# Mutations in an antibody Fv directed at a HicA family toxin

The target was a bacterial type II toxin-antitoxin system HicA family toxin.

Target sequence: MTSADRTLAKMRQNPRDWRIDDLKAVADRLGIDWDHSGTSHCVFRHPGASHLSVPAHRPILPIYIRRFLALVDAVTKGAS

Starting Fv, with heavy (HC) and light (LC) chains each numbered sequentially: VH: QVQLVQSGAEVKKPGASVKVSCKASGYNFLDHDIHWVRQAPGQGLEWMGRIIPFLGLAKYAPRLQDRVTMTRDTSTSTVYMELSSLRSEDTAVYYCARAKKLGPAYWGQGTTVTVSS VL: DVVMTQSPLSLPVTLGQPASISCKSSQSLTDDDGFAFLNWFQQRPGQSPRRLIYWGSKLDSGVPDRFSGSGSGTDFTLKISRVEAEDVGVYYCMQVYGITSTFGQGTRLEIK

Folding the sequences together gives this model.
């Protein structure tokens, strides 16, 4: 069990009290591109998945954590 | 800096398999996807697939998906591409490339695979 | 599969003159935010490919600014403002929009 697996499991159990850097760390592990160039939003992208724009103000609202987890599910679709 | 070093040239007979390695260094191996791309002599670039090293999850070009397998070994920071049931048309230079902004940005030196009877 | 079509396939150019290469895709490569999932590559004779452009228009690190990319949707263009001898090679577009990626056929740039 890796750090990213533990983070994802915690996000699924409780989508509260996460910061944008937590999402970036998971994104890096999964090859999900992110762009946080000088804006209040961070945009996450992966080929074949719908992009996601997340307001970076802490803590991130739970709806955006759920949307992030949906992006992760799309990227991992087909994992055996 | 980022460096991808591939295994050496291979000569194979039709029907055999080949496994090409790509050792990554200069970055956190788990943080970036690796593409595989090949080029037959005098021909263009053909995308073969992409692996997410953290998951060991790969997506393959439909033309090749029945014959190609991409794997990784996290302990050696190495990805592998295996192509089975080789034919003369598979004679090519095979490249690995690390993604940046989704596309292949840092390229290995290439591995020549020759399939001949 | 997304089909990528380049034109011309062969491009003889006089040194110091501009060059322009077209790439068309069978479906839009632009997301709702206007980002184009289109890369351009240069392959010099005997070398590994080198990325020139990502996001349709962003210069990759170390690429001379005589190269530029433009376009959106299904139509993309790579331009070289003044061709130099070192620009001889084959140029490829590549989409990274779909689950699977595809290259164009390549455009061979030669000095005439």
């Amino acid at each position: 069990m890796t750090s990213a697996d533990r983070t994802l499991a915690k996000m699924r159990q409780n989508p509260r009290d996460w910061r944008i850097d937590d999402l970036k760390a998971v994104a890096d592990r999964l090859g999900i591109d992110w762009d946080h160039s000088g804006t209040s939003h961070c945009v996450f992208r992966h080929p074949g998945a719908s992009h996601l724009s997340v307001p970076a103000h802490r803590p991130i609202l739970p709806i955006y954590i759920r949307r992030f987890l949906a992006l992760v599910d799309a990227v991992t679709k087909g994992a055996s | 800096q980022v460096q991808l070093v591939q295994s050496g040239a291979e000569v194979k007979k039709p029907g055999a398999s080949v496994k090409v390695s790509c050792k990554a260094s200069g970055y956190n191996f788990l943080d970036h996807d690796i593409h595989w791309v090949r080029q037959a002599p005098g021909q263009g670039l053909e995308w073969m697939g992409r692996i997410i090293p953290f998951l060991g999850l790969a997506k393959y070009a439909p033309r090749l998906q029945d014959r190609v397998t991409m794997t990784r070994d996290t302990s050696t920071s190495t990805v592998y591409m295996e192509l089975s049931s080789l034919r003369s048309e598979d004679t090519a230079v095979y490249y690995c490339a690390r993604a940046k902004k989704l596309g292949p940005a840092y390229w290995g030196q290439g591995t020549t695979v020759t399939v001949s009877s | 599969d997304v089909v990528m079509t380049q034109s011309p396939l062969s491009l003889p150019v006089t040194l110091g003159q501009p060059a322009s290469i077209s790439c068309k895709s069978s479906q839009s490569l632009t997301d709702d935010d206007g980002f184009a999932f289109l890369n351009w590559f240069q392959q010099r004779p005997g070398q590994s490919p080198r990325r020139l452009i990502y996001w349709g228009s962003k210069l990759d690190s170390g690429v001379p600014d005589r190269f530029s990319g433009s376009g959106s949707g299904t139509d993309f263009t790579l331009k070289i403002s003044r061709v130099e001898a070192e620009d001889v090679g084959v140029y490829y577009c590549m989409q990274v929009y779909g689950i699977t990626s595809t290259f164009g056929q390549g455009t061979r740039l030669e000095i005439k």

All structures and effects on binding described here were computed, and none has been tested at the bench.

## LC Asp31 to Asn

Carrying LC Asp31 to Asn, the Fv was predicted to bind far more weakly than the starting design. The CDR-L1 aspartate had formed a salt bridge with Arg45, on a target strand. Asparagine has nearly the same shape, which pointed to the lost charge, although the variant could not be placed reliably on the toxin. The starting design remained the incumbent.

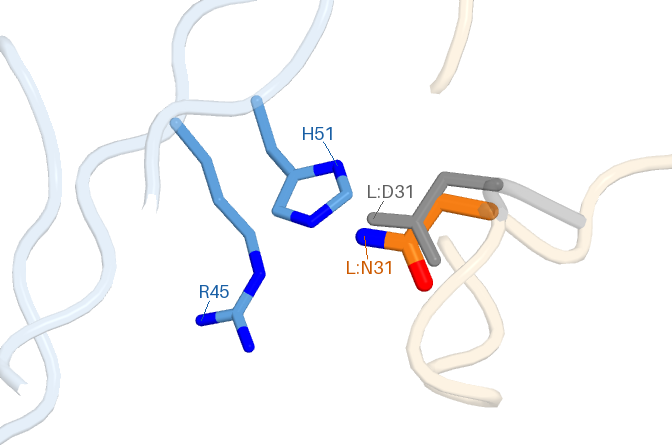
LC Asp31 to Asn near target Arg45 and His51, with the old side chain gray, the new one orange and target residues blue. In every panel, a dashed line is a polar contact in that particular model; the text counts only contacts that most of the models share.

## LC Asp31 to Trp

Following mutation of LC Asp31 to Trp, predicted binding was reduced, and the incumbent stayed. Tryptophan could not reproduce the salt bridge to target Arg45, and the model left its own contacts uncertain. With an amide and a large aromatic both falling short, the position appeared to prefer a negative charge.

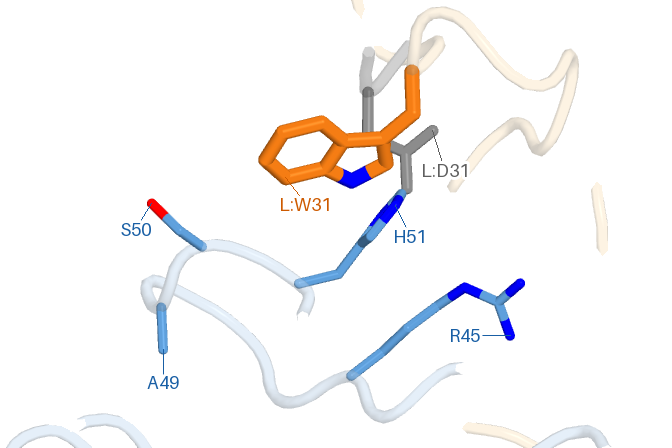
LC Asp31 to Trp beside target Arg45, Ala49, Ser50 and His51.

## HC Asp31 to Asn

At first pass, HC Asp31 to Asn seemed neutral for predicted binding. This CDR-H1 aspartate had paired with target Arg29 while lying against the like-charged target Asp28. Asparagine kept that packing and hydrogen-bonded to the arginine, as HC Asn28 now did too. Relief of repulsion may have offset the lost salt bridge. The mutation was not kept.

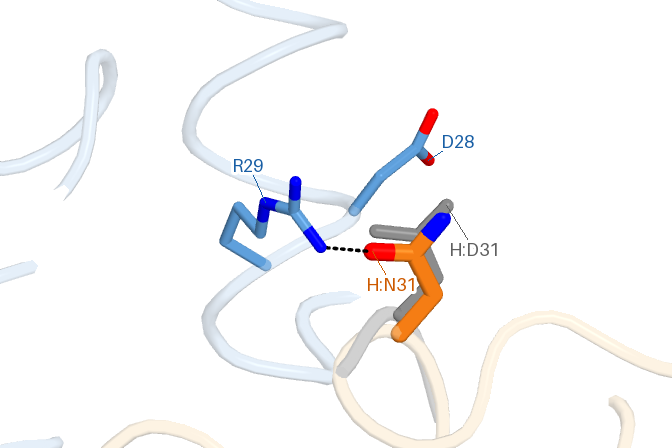
HC Asp31 to Asn with target Asp28 and Arg29.

## HC Lys101 to Asn

HC Lys101 to Asn probably left the Fv binding far less tightly, according to the modelling, and was dropped. From CDR-H3, the lysine had made a salt bridge to target Asp33 and a hydrogen bond to the backbone of target Trp34. A shorter, neutral side chain presumably could not supply that anchorage in this background, but no dependable complex emerged to confirm it.

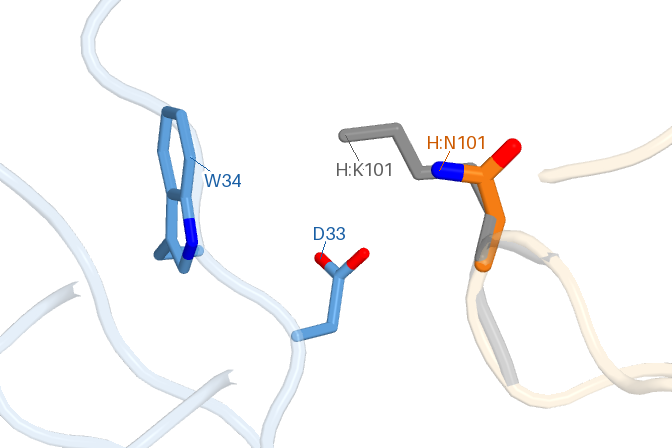
HC Lys101 to Asn, overlaid on the incumbent's pose, with target Asp33 and Trp34.

## HC Leu102 to Phe

HC Leu102 to Phe was worth a look because it severely impaired predicted binding. The CDR-H3 leucine had rested against target Asp33 and Pro47. The variant found no convincing binding mode, so crowding by the larger, rigid ring was only a plausible explanation. Leucine stayed.

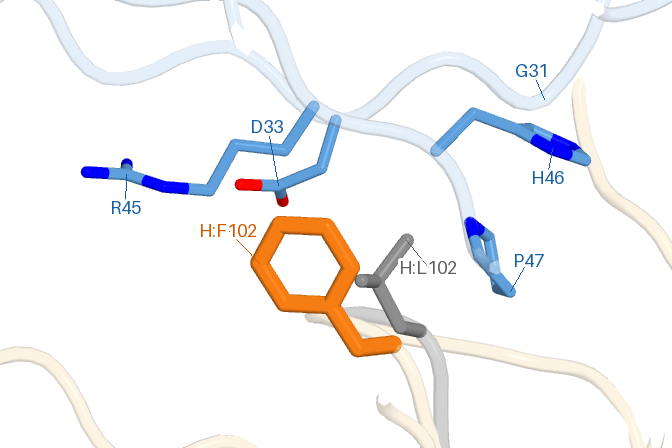
HC Leu102 to Phe, overlaid on the incumbent's pose, near target Asp33, Arg45, His46 and Pro47.

## HC Arg50 to Leu

With HC Arg50 to Leu, the modelled interaction was far weaker than the incumbent's, and arginine was retained. In CDR-H2 it had leaned on Pro47 in a target loop, whereas the variant's placement was unresolved. That contact alone hardly explained so large a loss; a branched hydrophobe may simply have suited the surroundings poorly.

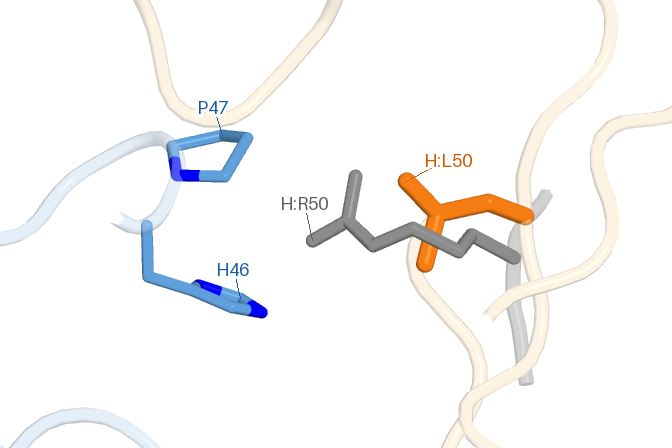
HC Arg50 to Leu beside target His46 and Pro47.

## LC Gly98 to Thr

After LC Gly98 to Thr, predicted binding was greatly enhanced, and this variant became the incumbent. The contacts did not show why. Both residues only grazed target Pro47 and Gly48, and HC Arg50 lost its packing against that proline. Threonine restricts the backbone much more than glycine does, so it may have steadied CDR-L3 in a useful conformation.

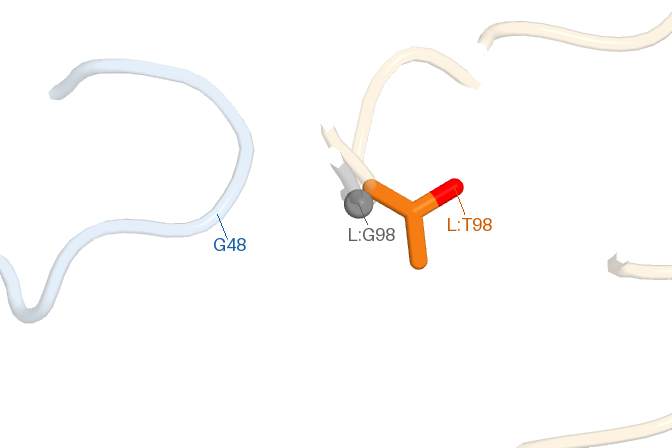
LC Gly98 to Thr near target Gly48.

## HC Asn28 to His and LC Thr98 to Ser

On a quick reading, HC Asn28 to His with LC Thr98 to Ser seemed to hurt predicted binding. Histidine hydrogen-bonded to target Arg29, which the CDR-H1 asparagine had scarcely reached. Serine, like threonine, only skimmed target Pro47 and Gly48, while LC Ile99 gained packing against target Gly78. The added contacts did not explain the decline. Losing threonine's branching might have loosened the loop, but neither mutation was tested alone, and both were discarded.

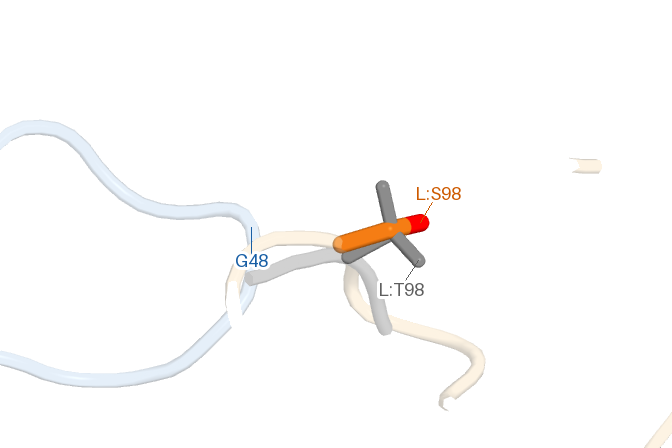
LC Thr98 to Ser near target Gly48.

## HC Leu30 to Glu and HC Ile52 to Ala

Together, HC Leu30 to Glu and HC Ile52 to Ala were expected to leave the Fv binding less tightly. Glutamate preserved leucine's packing against target Arg29 and added a salt bridge to it. In CDR-H2, however, alanine made no lasting contact where isoleucine had met target Leu30. The hydrophobic loss may have outweighed the new charge pair, though the effects could not be separated. The incumbent stood.

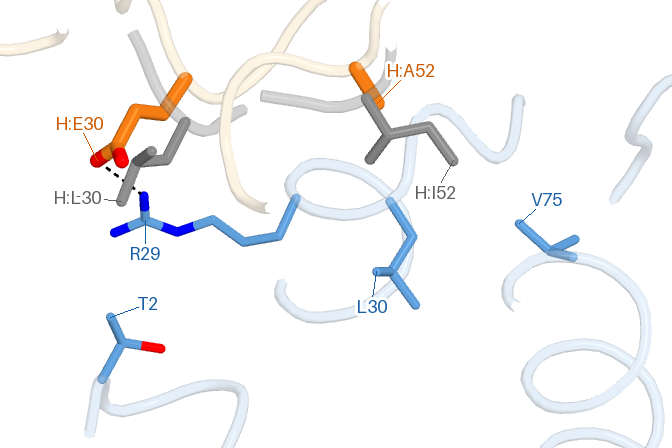
HC Leu30 to Glu and HC Ile52 to Ala with target Thr2, Arg29, Leu30 and Val75.

## HC Leu102 to Tyr

HC Leu102 to Tyr deserved attention because it sharply weakened computed binding. The incumbent's leucine lay against target Asp33, His46 and Pro47, while the tyrosine variant gave no trustworthy arrangement. Taken with the phenylalanine result, this suggested a space suited to an aliphatic side chain and too confined for a ring. Leucine was kept.

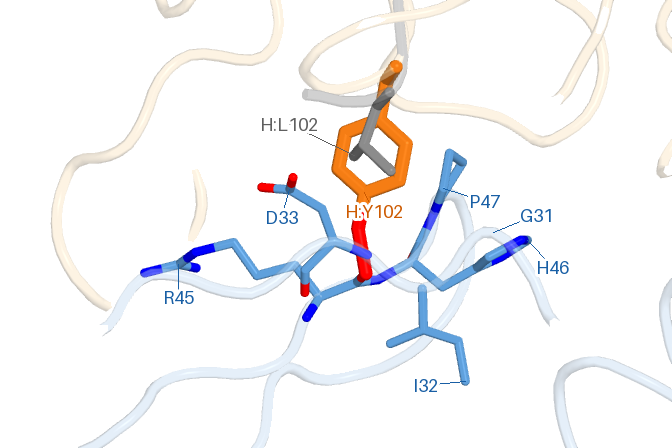
HC Leu102 to Tyr among target Asp33, Arg45, His46 and Pro47.

## HC His32 to Gln

Carrying HC His32 to Gln, the Fv formed a stronger predicted interaction and replaced the incumbent. Histidine had only brushed Asp28 on a target helix; glutamine made a backbone-to-backbone hydrogen bond with it, suggesting that CDR-H1 had settled differently. Elsewhere, LC Asp31 gained a hydrogen bond to target His51, and LC Trp55 came against target Asp35. HC Lys101 lost its bonds to target Asp33 and Trp34, so these were apparently dispensable in the new arrangement.

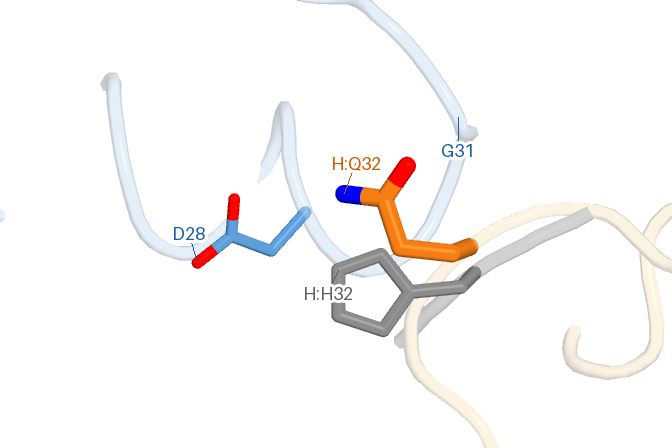
HC His32 to Gln with target Asp28 and Gly31.

## LC Phe37 to Tyr

Following LC Phe37 to Tyr, modelled binding improved, and the mutation was carried forward. Either ring packed against target Arg45 from CDR-L1. The gains lay elsewhere: HC Lys59 hydrogen-bonded to the backbone of target Lys77, and LC Asp31 packed against target His51. The added hydroxyl had no evident target partner, so its effect may have been indirect.

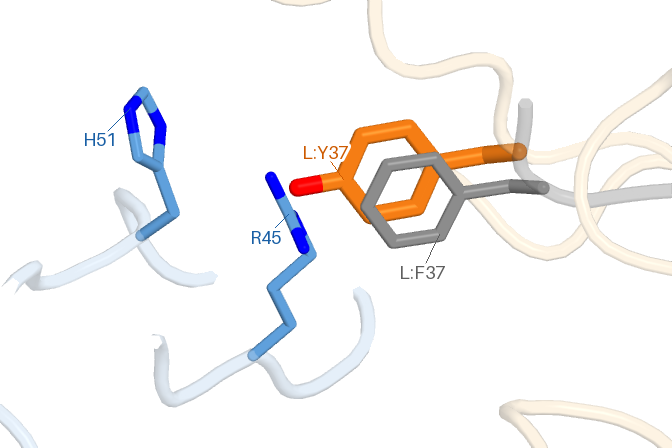
LC Phe37 to Tyr beside target Arg45 and His51.

## HC Asp33 to Thr and LC Val96 to Thr

At first glance, HC Asp33 to Thr with LC Val96 to Thr seemed to leave predicted binding about the same. HC Thr33 gave up aspartate's hydrogen bond to target His46 and only grazed target Gly31, while LC position 96 stayed marginal to target Pro47. HC Lys59 switched its hydrogen bond from the backbone of target Lys77 to that of Gly78. HC Arg50 lost its packing against target Pro47, as did HC Phe54 against target Asp5. Why these losses cost so little was unclear, and the pair was not adopted.

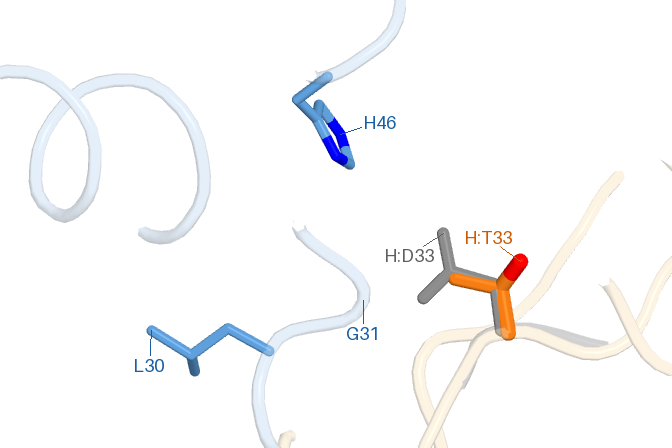
HC Asp33 to Thr with target Leu30, Gly31 and His46.

## HC Arg50 to Ser and LC Asp33 to Thr

HC Arg50 to Ser with LC Asp33 to Thr probably left binding about as tight, judging by the models, and the incumbent stayed. Serine lost arginine's contact with target Pro47, and threonine replaced a salt bridge to target Arg45 with a hydrogen bond. Hydrogen bonds from HC Lys59 to target Lys77 and from LC Asp31 to target His51 also disappeared. HC Arg50 thus looked replaceable here, hinting that the earlier penalty reflected leucine itself or the earlier background.

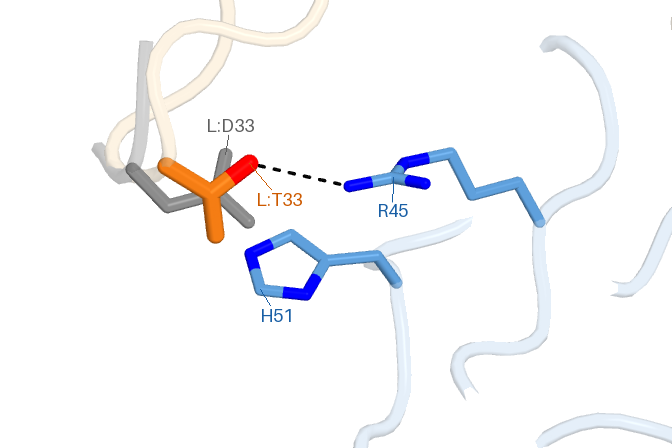
LC Asp33 to Thr beside target Arg45 and His51.

## HC Lys59 to Tyr and LC Asp33 to Glu

HC Lys59 to Tyr with LC Asp33 to Glu merited a look because it impaired predicted binding. Tyrosine exchanged lysine's hydrogen bond to the target Lys77 backbone for one to the Val75 backbone, and lay against target Gly78. Glutamate packed against target His51 but lost aspartate's salt bridge to target Arg45. Its extra length may have misplaced the charge, although tyrosine could equally have been responsible. Neither was kept.

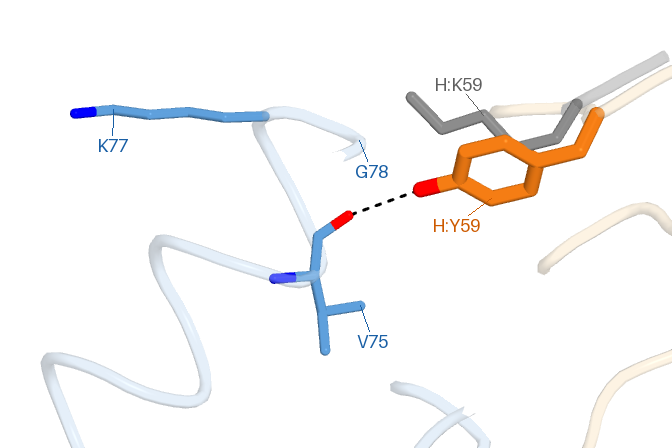
HC Lys59 to Tyr with target Val75, Lys77 and Gly78.

## HC Phe54 to Ile

With HC Phe54 to Ile, the computed interaction was weaker than the incumbent's. The CDR-H2 phenylalanine had spanned target Thr2, Ala4, Asp5, Arg29 and Leu30, whereas isoleucine reached only Thr2 and Arg29. The broad ring seemed better able to bridge the target's N-terminal segment and the neighbouring helix, and it was retained.

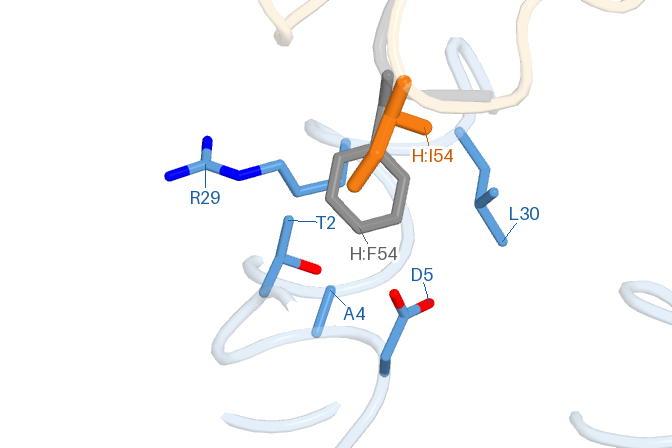
HC Phe54 to Ile among target Thr2, Ala4, Asp5, Arg29 and Leu30.

## HC Asn28 to Asp and HC Asp33 to Glu

After HC Asn28 to Asp and HC Asp33 to Glu, predicted binding was enhanced, and both were kept. HC Asp28 turned a glancing contact with target Arg29 into a salt bridge. The longer HC Glu33 preserved the hydrogen bond to target His46 and added packing against target Gly31. Either mutation, or both, could have supplied the gain.

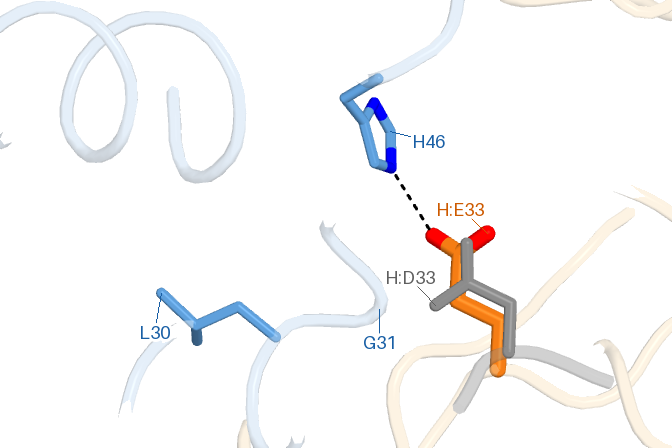
HC Asp33 to Glu with target Leu30, Gly31 and His46.

## The resulting design and the target's preferences

The best design combined LC Gly98 to Thr, HC His32 to Gln, LC Phe37 to Tyr, HC Asn28 to Asp and HC Asp33 to Glu. Its interface was modelled with confidence, and it was predicted to bind far better than the starting Fv.

Final sequence: VH: QVQLVQSGAEVKKPGASVKVSCKASGYDFLDQEIHWVRQAPGQGLEWMGRIIPFLGLAKYAPRLQDRVTMTRDTSTSTVYMELSSLRSEDTAVYYCARAKKLGPAYWGQGTTVTVSS VL: DVVMTQSPLSLPVTLGQPASISCKSSQSLTDDDGFAYLNWFQQRPGQSPRRLIYWGSKLDSGVPDRFSGSGSGTDFTLKISRVEAEDVGVYYCMQVYTITSTFGQGTRLEIK

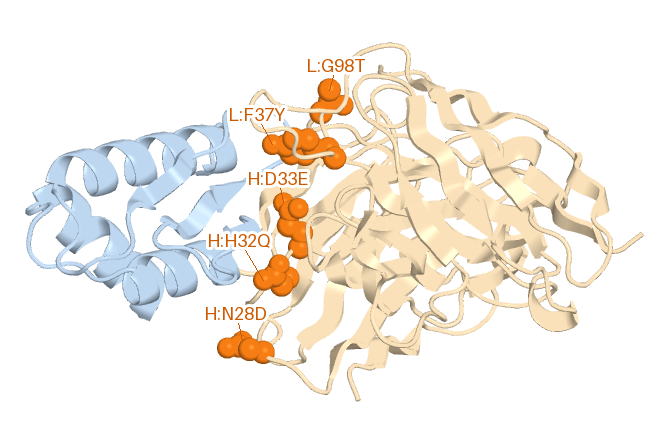
The final complex, with the target pale blue, the Fv pale orange and side chains that differ from the start as orange spheres.

The predictions favored acidic partners for the target's Arg45 and Arg29, supported by packing. Around Arg45, that meant aspartate at LC 31, aromatics at LC 35 and 37, and probably aspartate or a short polar residue at LC 33. Around Arg29, it meant HC Asp28 and Leu30, with aspartate or asparagine at HC 31. Nearby, HC Gln32 bonded to the backbone of target Asp28, and HC Glu33 reached target His46.

For hydrophobic contacts, the models preferred a broad ring at HC 54 and leucine at HC 102. HC Ile52, Leu55 and Leu57 together covered target Leu30, Thr76 and Ala79, though none was varied alone. Threonine at LC 98 was strongly favored over glycine despite making little contact.

The changes to avoid were removing the charge at LC 31, placing an aromatic at HC 102, trimming the CDR-H2 hydrophobes and, at least in the starting background, introducing HC Leu50 or Asn101. An extra hydrogen bond or salt bridge did not reliably improve predicted binding when something else was given up alongside it.